Biochemist: What is the target, and where does the binder sit?

Structural biologist: It is a putative zinc finger/helix-turn-helix protein of the YgiT family, from Pseudomonadota, possibly just one domain. The site spans loops, strands and a helical face, met by the first and third helices of a 79-residue minibinder. All structures and outcomes here are computed, and no binding has been measured.

Biochemist: The target sequence is: MSEPRYCLQCDDGTVLVYETKDISGLIDGASYEVPAVAGWHCPVCGEVEFDAATDSAERHSAALAAARKSAITRRSAELRAIRKRLGLNQAEAGRLFGGGVSAFSEYECGKTQPHKSTLLLLRLLNKHPELLNEVRRET

The starting binder is: SLEQARRNAKLAKRKIRLLKLMIKAMGEKNRPAFEHKLQRLQDVFEAFEEEGPDDPEAIEKFLTTKAMVSVLIDEYRKQ

Here is the predicted structure of the unmutated complex.
């Protein structure tokens, strides 16, 4: 005998429906999909309560972790490409953009993430590399 | 988004409240194991609220913790 389960996100009496279906999401700009998630799904908002008898929650958490790692790898490659396009070694970039001589080594291997303002400045310089001279004068 | 992060935090608080009520309803034999798991999960939710919901590492930890709470609730319901 099963009792109804209610969606805590909707919080209005909406009843969850047991089914197995694909779930998708987005983290750090990377999308992910988790096939065949078994659980109680909200037909209104899409929230899911996972069936503990399956590996659905584990697979969802693994897909989430892989997507975040992929986003970090993509950003690290982007930063390396921008740095090289600007003609800078890692120590020079650290001096110009802050964080010290090891900052770009860490960004480019994914150990740390640059502040949002640093990332945006580098993307702007990637589009307008001639502005690097202005950055040099200010530092 | 900030709006989604606020909804996620509200949802997490509701799930923790539900789990606490279930723990109070269970027998003393099973309660200590669930209380330990609940405390770990509650610590993660509180850290998420303090550090901000836009940080991707914090978001992943929060969503993984939400998934773990979902499993615990279902395990309790199935006893």
């Amino acid at each position: 005998m099963s009792e109804p389960r209610y969606c805590l996100q909707c919080d209005d009496g909406t009843v969850l429906v047991y089914e197995t279906k694909d779930i998708s999401g987005l983290i750090d700009g990377a999308s992910y999909e988790v096939p065949a998630v078994a659980g109680w799904h909200c037909p209104v908002c899409g929230e899911v309560e996972f069936d503990a008898a399956t590996d659905s929650a584990e697979r969802h958490s693994a897909a989430l972790a892989a997507a975040r790692k992929s986003a970090i790898t993509r950003r690290s490659a982007e930063l390396r490409a921008i740095r090289k396009r600007l003609g800078l070694n890692q120590a020079e970039a650290g001096r110009l953009f802050g964080g010290g001589v090891s900052a770009f080594s860490e960004y480019e291997c994914g150990k740390t993430q640059p502040h949002k303002s640093t990332l945006l400045l580098l993307r702007l310089l990637n589009k307008h590399p001639e502005l690097l001279n202005e950055v040099r004068r200010e530092t | 988004s900030l709006e989604q992060a606020r909804r996620n935090a509200k949802l997490a608080k509701r799930k923790i409240r539900l789990l606490k009520l279930m723990i109070k309803a269970m027998g003393e034999k099973n309660r200590p194991a669930f209380e330990h798991k609940l405390q770990r999960l509650q610590d993660v939710f509180e850290a998420f609220e303090e550090e901000g919901p836009d940080d991707p590492e914090a978001i992943e930890k929060f969503l993984t913790t939400k998934a773990m709470v979902s499993v615990l609730i279902d395990e309790y319901r199935k006893q």

What happens with binder Pro56 to Asp and Glu60 to Asp, in helix 3?

Structural biologist: The modelled interface deteriorates sharply. Asp56 bridges to target Arg75 but brings negative charge beside target Asp28. The shorter Asp60 loses glutamate's salt bridge to target Arg68 and its packing against target Leu64 and Ala65. Either could be responsible.

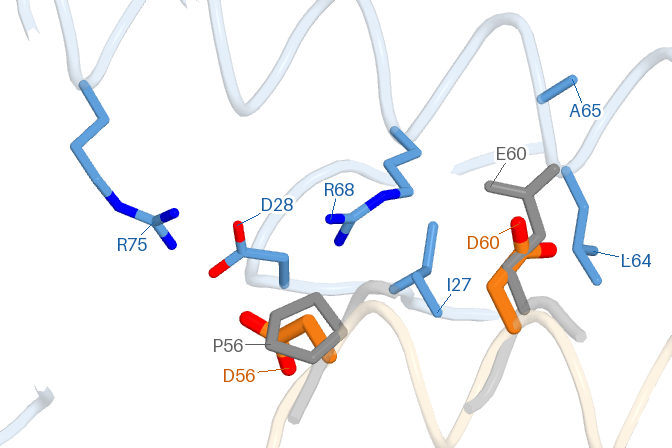
Pro56 to Asp and Glu60 to Asp near target Asp28, Arg68 and Arg75, with old side chains gray, new ones orange and target residues blue. Here and below, any dashes link polar atoms that lie close in one sampled model; a bond that most other predictions lack is treated as absent in the text.

Biochemist: And Lys15 to Leu in helix 1, with Lys78 to Gln in helix 3?

Structural biologist: That variant is predicted to bind far worse, with no reliable placement. The lysines pair with target Glu49 and Asp51, respectively, and uncharged replacements cannot keep those salt bridges.

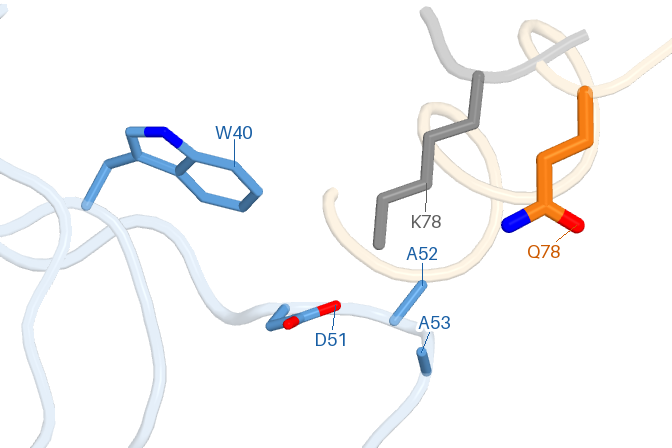
Lys78 to Gln, overlaid on the earlier pose, near target Asp51 and Ala52.

Biochemist: What about Thr64 to Asp, in helix 3?

Structural biologist: It is predicted to be beneficial and becomes the running best. Threonine only grazes target Ser61 and Leu64, whereas aspartate hydrogen-bonds to that serine. A carboxylate is a good partner for a hydroxyl, which may explain the gain.

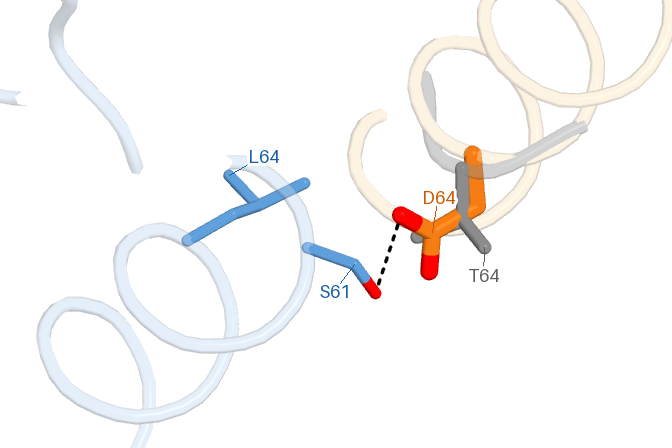
Thr64 to Asp beside target Ser61 and Leu64.

Biochemist: Building on that, Arg14 to Ile in helix 1 and Ser70 to Tyr in helix 3?

Structural biologist: The pair badly underperforms in silico, and its position is uncertain. Binder Arg14 bridges to target Asp11 and hydrogen-bonds to the backbone of target Leu8 and Gln9, which isoleucine's side chain cannot do. Binder Ser70 bonds to the backbone of target Phe50, where tyrosine may be too bulky.

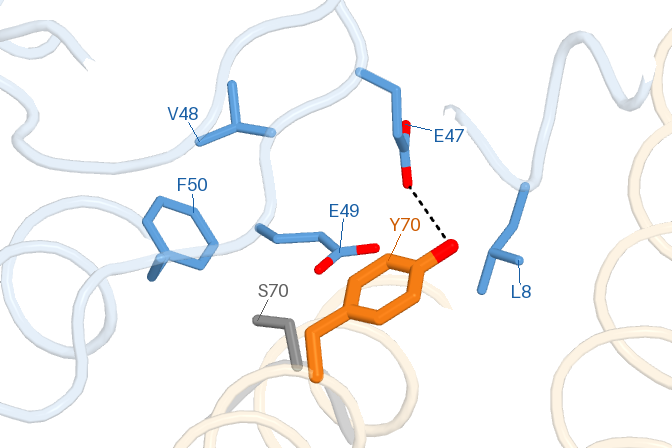
Ser70 to Tyr near target Glu49 and Phe50.

Biochemist: Glu57 to Asp with Ile59 to Ala, both in helix 3?

Structural biologist: The modelled interface improves, and both carry forward. Asp57 turns simple packing against target Arg68 into a salt bridge. Ala59 nearly leaves target Ile27, but binder Glu60 now rests against it, and binder Lys15 gains a bridge to target Glu47. Neither replacement can be credited alone.

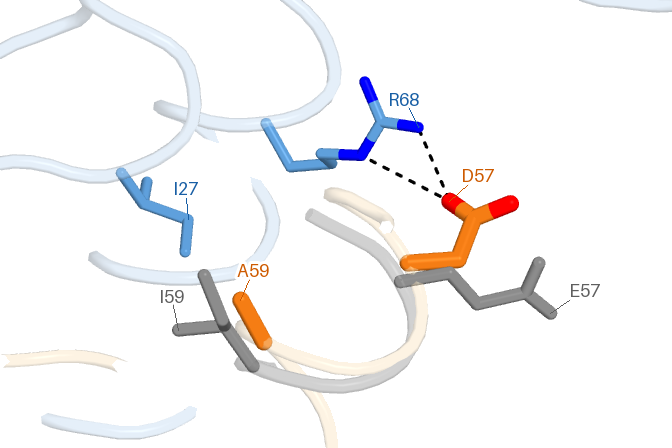
Glu57 to Asp and Ile59 to Ala with target Ile27 and Arg68.

Biochemist: What does Lys15 to Leu do alone?

Structural biologist: It is expected to reduce affinity greatly, leaving no dependable pose. The lysine lies against target Leu8 and pairs with target Glu47 and Glu49, so losing its charge plausibly hurts in this background.

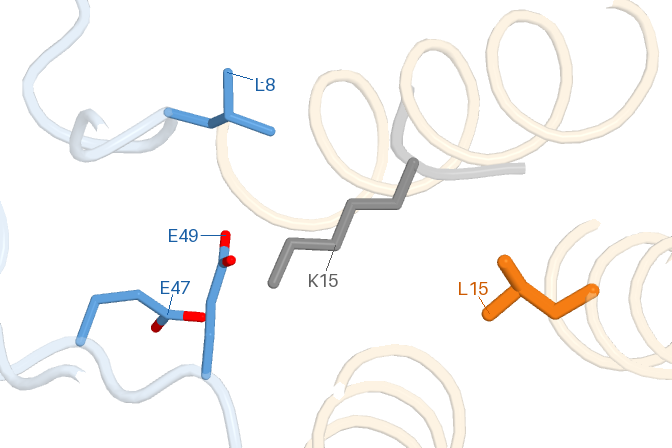
Lys15 to Leu, overlaid on the earlier pose, near target Leu8, Glu47 and Glu49.

Biochemist: Gln4 to His in helix 1, with Glu75 to Gly in helix 3?

Structural biologist: Together they are predicted to be strongly deleterious. His4 loses a faint contact with target Gln9, Gly75 gives up most of the packing on target Ala52, and binder Lys15 loses its bridge to target Glu49. Glycine may also loosen the helix.

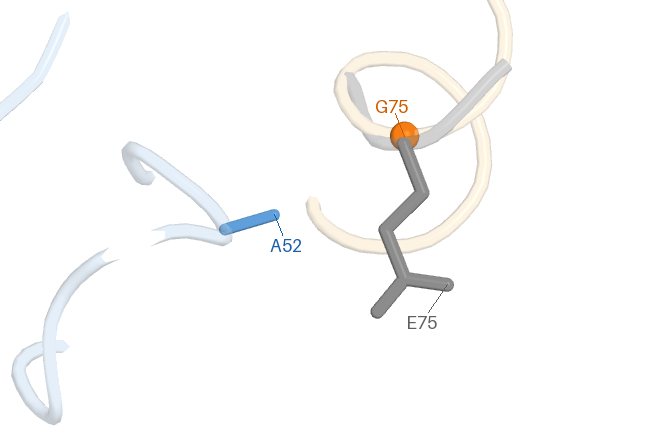
Glu75 to Gly beside target Ala52.

Biochemist: How about Lys66 to Glu, in helix 3?

Structural biologist: It is predicted to bind much worse, without a trustworthy pose. Lysine forms a salt bridge with target Glu47, and reversing the charge probably turns attraction into repulsion.

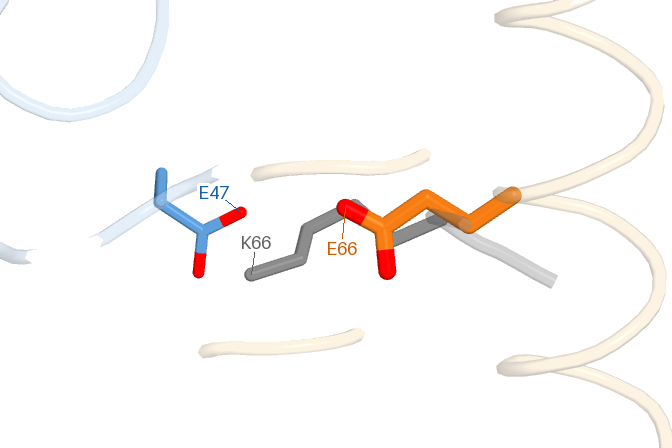
Lys66 to Glu facing target Glu47.

Biochemist: Asp64 to Val and Met68 to Tyr, on the same helix?

Structural biologist: This variant underperforms heavily in silico and has no settled placement. Valine cannot keep the hydrogen bond to target Ser61, and a rigid ring may fit poorly where flexible methionine lies against target Ala57.

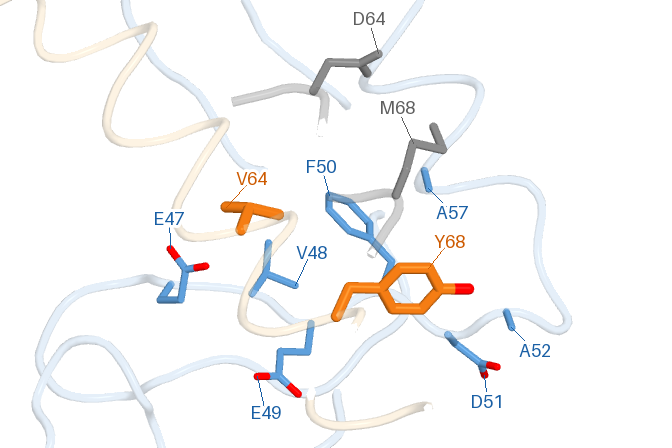
Asp64 to Val and Met68 to Tyr, overlaid on the earlier pose, with target Phe50, Ala52 and Ala57.

Biochemist: And Leu63 to Met with Asp64 to Asn, also in helix 3?

Structural biologist: The modelled interface deteriorates. Met63 still packs against target His60 and Leu64, and Asn64 still bonds to target Ser61, so the local contacts don't explain it. Elsewhere, helix 1 gains contacts while helix 3 loses packing on target Ile27, Asp28 and Ala57.

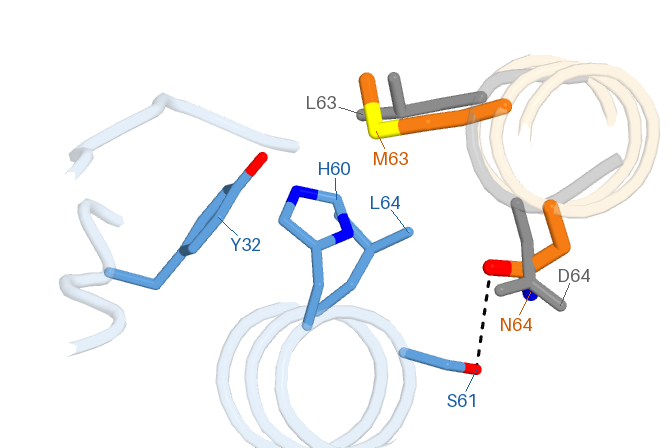
Leu63 to Met and Asp64 to Asn near target His60, Ser61 and Leu64.

Biochemist: What does Arg14 to Gln do?

Structural biologist: It is expected to reduce affinity substantially. Glutamine only brushes target Leu8 and Asp11, losing the backbone hydrogen bond and the salt bridge. Polarity alone seems insufficient without arginine's reach and charge.

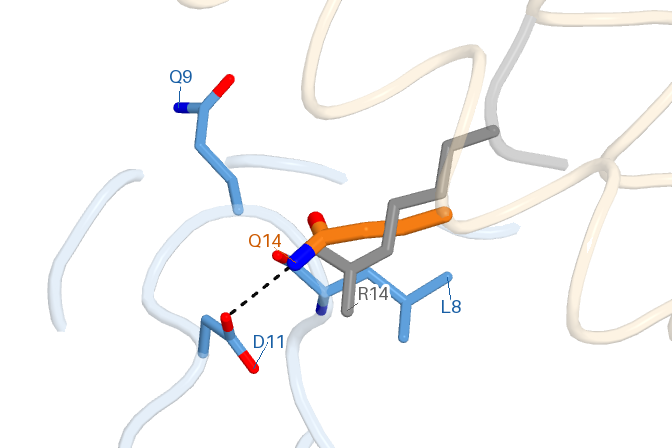
Arg14 to Gln near target Leu8, Gln9 and Asp11.

Biochemist: Arg14 to Tyr with Glu75 to Ile?

Structural biologist: That is predicted to be highly deleterious, and the binder cannot be placed reliably. Tyrosine has no positive charge for target Asp11, while branched isoleucine may disturb the packing on target Ala52. Their shares are unresolved.

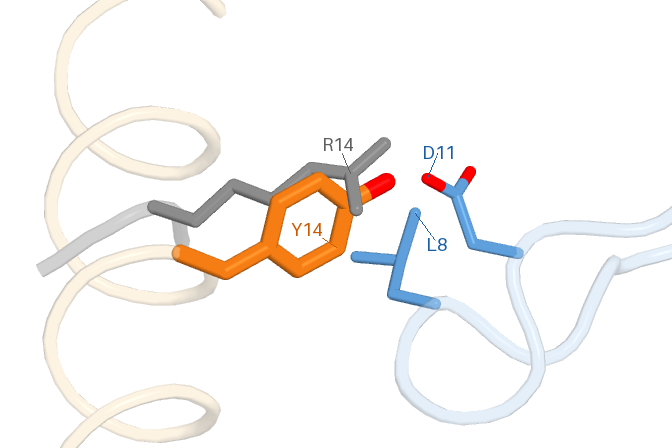
Arg14 to Tyr, overlaid on the earlier pose, near target Leu8 and Asp11.

Biochemist: Asp74 to Met, in helix 3?

Structural biologist: It is predicted to bind far worse, with an uncertain pose. Aspartate bridges to target Arg5, packs against target Trp40 and hydrogen-bonds to the backbone of target Ala52. Those bonds apparently outweigh any repulsion from nearby target Asp51.

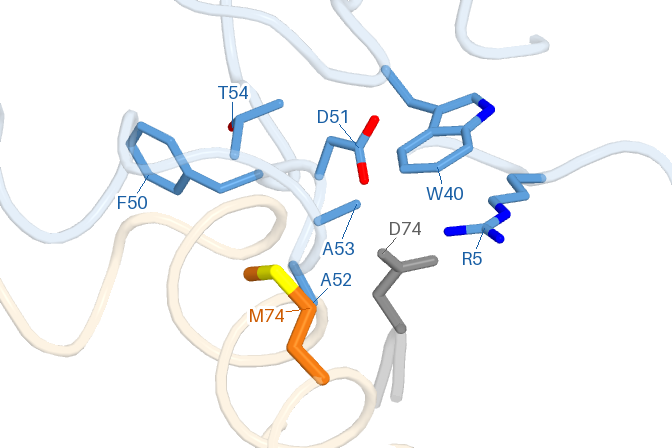
Asp74 to Met, overlaid on the earlier pose, among target Arg5, Trp40, Asp51 and Ala52.

Biochemist: Lys15 to Leu together with Ala25 to Glu, both in helix 1?

Structural biologist: This pair outperforms the running best in silico and takes its place. Leu15 keeps the packing on target Leu8 without lysine's salt bridges, and binder Arg14 adds contacts with target Leu8, Gln9 and Asp11. Since Leu15 alone fares badly in the same background, Glu25 makes the difference here. Yet position 25 has no steady target contact before or after, so the contacts don't show how.

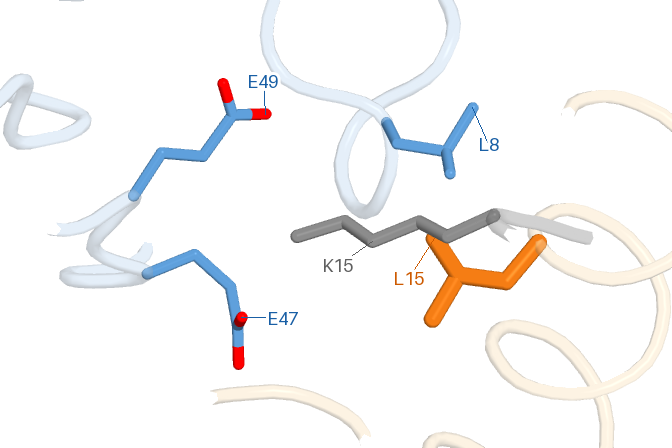
Lys15 to Leu near target Leu8, Glu47 and Glu49.

Biochemist: From there, Leu11 to Asn in helix 1 and Asp57 to Trp in helix 3?

Structural biologist: The modelled interface deteriorates greatly. Asn11 touches target Gln9 instead of target Leu8, giving up a hydrophobic pairing. Trp57 lies against target Arg68 without the salt bridge, and binder Glu60 leaves target Ile27. Any of these may contribute.

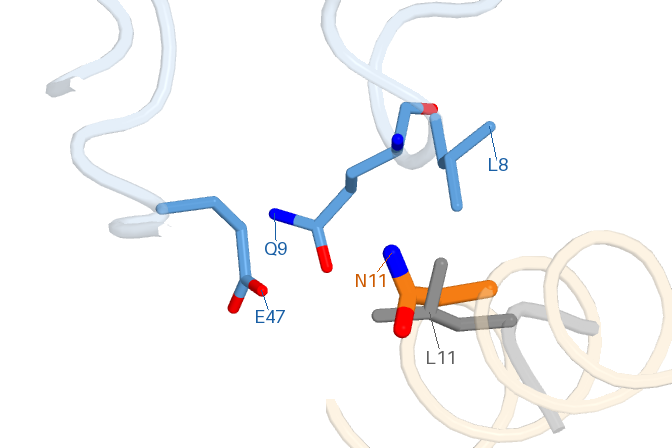
Leu11 to Asn near target Leu8, Gln9 and Glu47.

Biochemist: Arg77 to Glu, in helix 3?

Structural biologist: It is expected to reduce affinity sharply, and no convincing pose emerges. Arginine sits near the like charge of target Arg5 but bridges to target Glu49. The acidic neighbour seems to matter more, and glutamate would repel it.

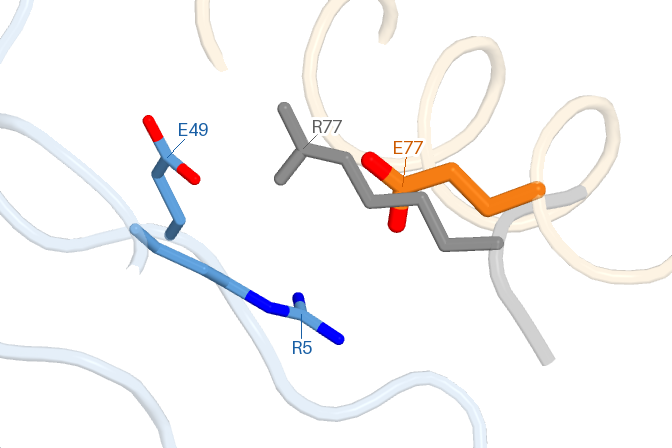
Arg77 to Glu, overlaid on the earlier pose, near target Arg5 and Glu49.

Biochemist: Arg14 to Met with Lys78 to Arg?

Structural biologist: They underperform severely in silico, with no reliable placement. Methionine cannot reproduce arginine's bonds to target Asp11 and the nearby backbone. Arg78 keeps the charge that pairs with target Asp51, so I suspect position 14, though the effects are not separated.

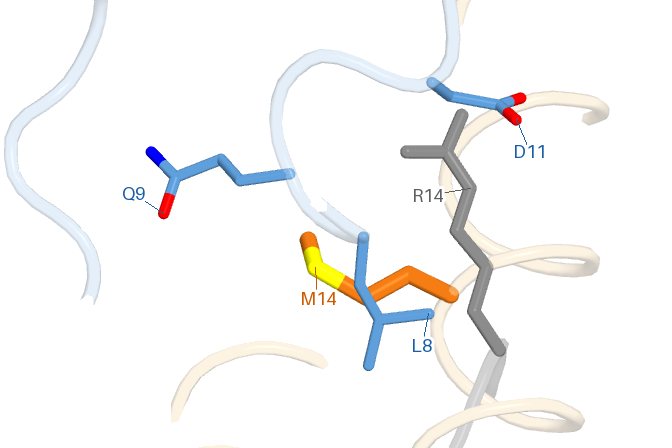
Arg14 to Met near target Leu8, Gln9 and Asp11.

Biochemist: Which design is best overall?

Structural biologist: The one combining Lys15 to Leu, Ala25 to Glu, Glu57 to Asp, Ile59 to Ala and Thr64 to Asp. It is predicted to bind far better than the start, with a confidently modelled interface.

Its sequence is: SLEQARRNAKLAKRLIRLLKLMIKEMGEKNRPAFEHKLQRLQDVFEAFEEEGPDDPDAAEKFLDTKAMVSVLIDEYRKQ

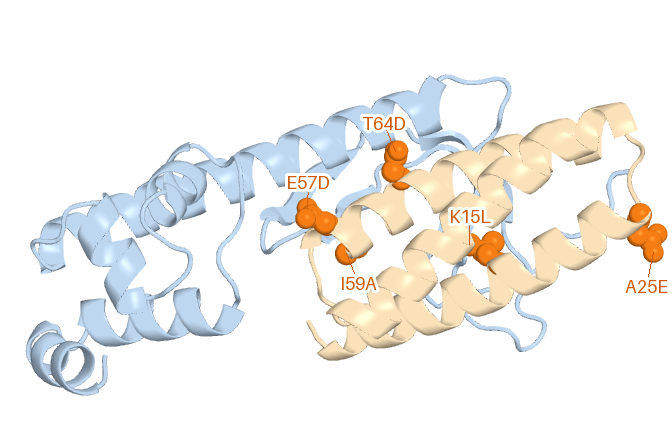
The final complex, target pale blue and binder pale orange, with side chains that differ from the start as orange spheres.

Biochemist: So what does this target want from a binder?

Structural biologist: The predictions favor well-placed charges around modest hydrophobic packing. On binder helix 1, that means Arg14 for target Asp11 and the adjoining backbone, with Leu11 and Leu15 against target Leu8. Leu15 is favored only alongside Glu25; otherwise lysine does better.

On binder helix 3, single replacements support Asp64 for target Ser61, Lys66 for target Glu47, Asp74 for target Arg5, and Arg77 for target Glu49. Evidence from paired replacements is less direct, but favors acidic Asp57 and Glu60 for target Arg68, a small Ser70 by the backbone of target Phe50, and a positive Lys78 for target Asp51.

The predictions argue against removing arginine at binder position 14, reversing the charge at 66 or 77, or making 74 hydrophobic. More tentatively, they disfavor aromatic rings at binder positions 57, 68 and 70, and glycine at 75.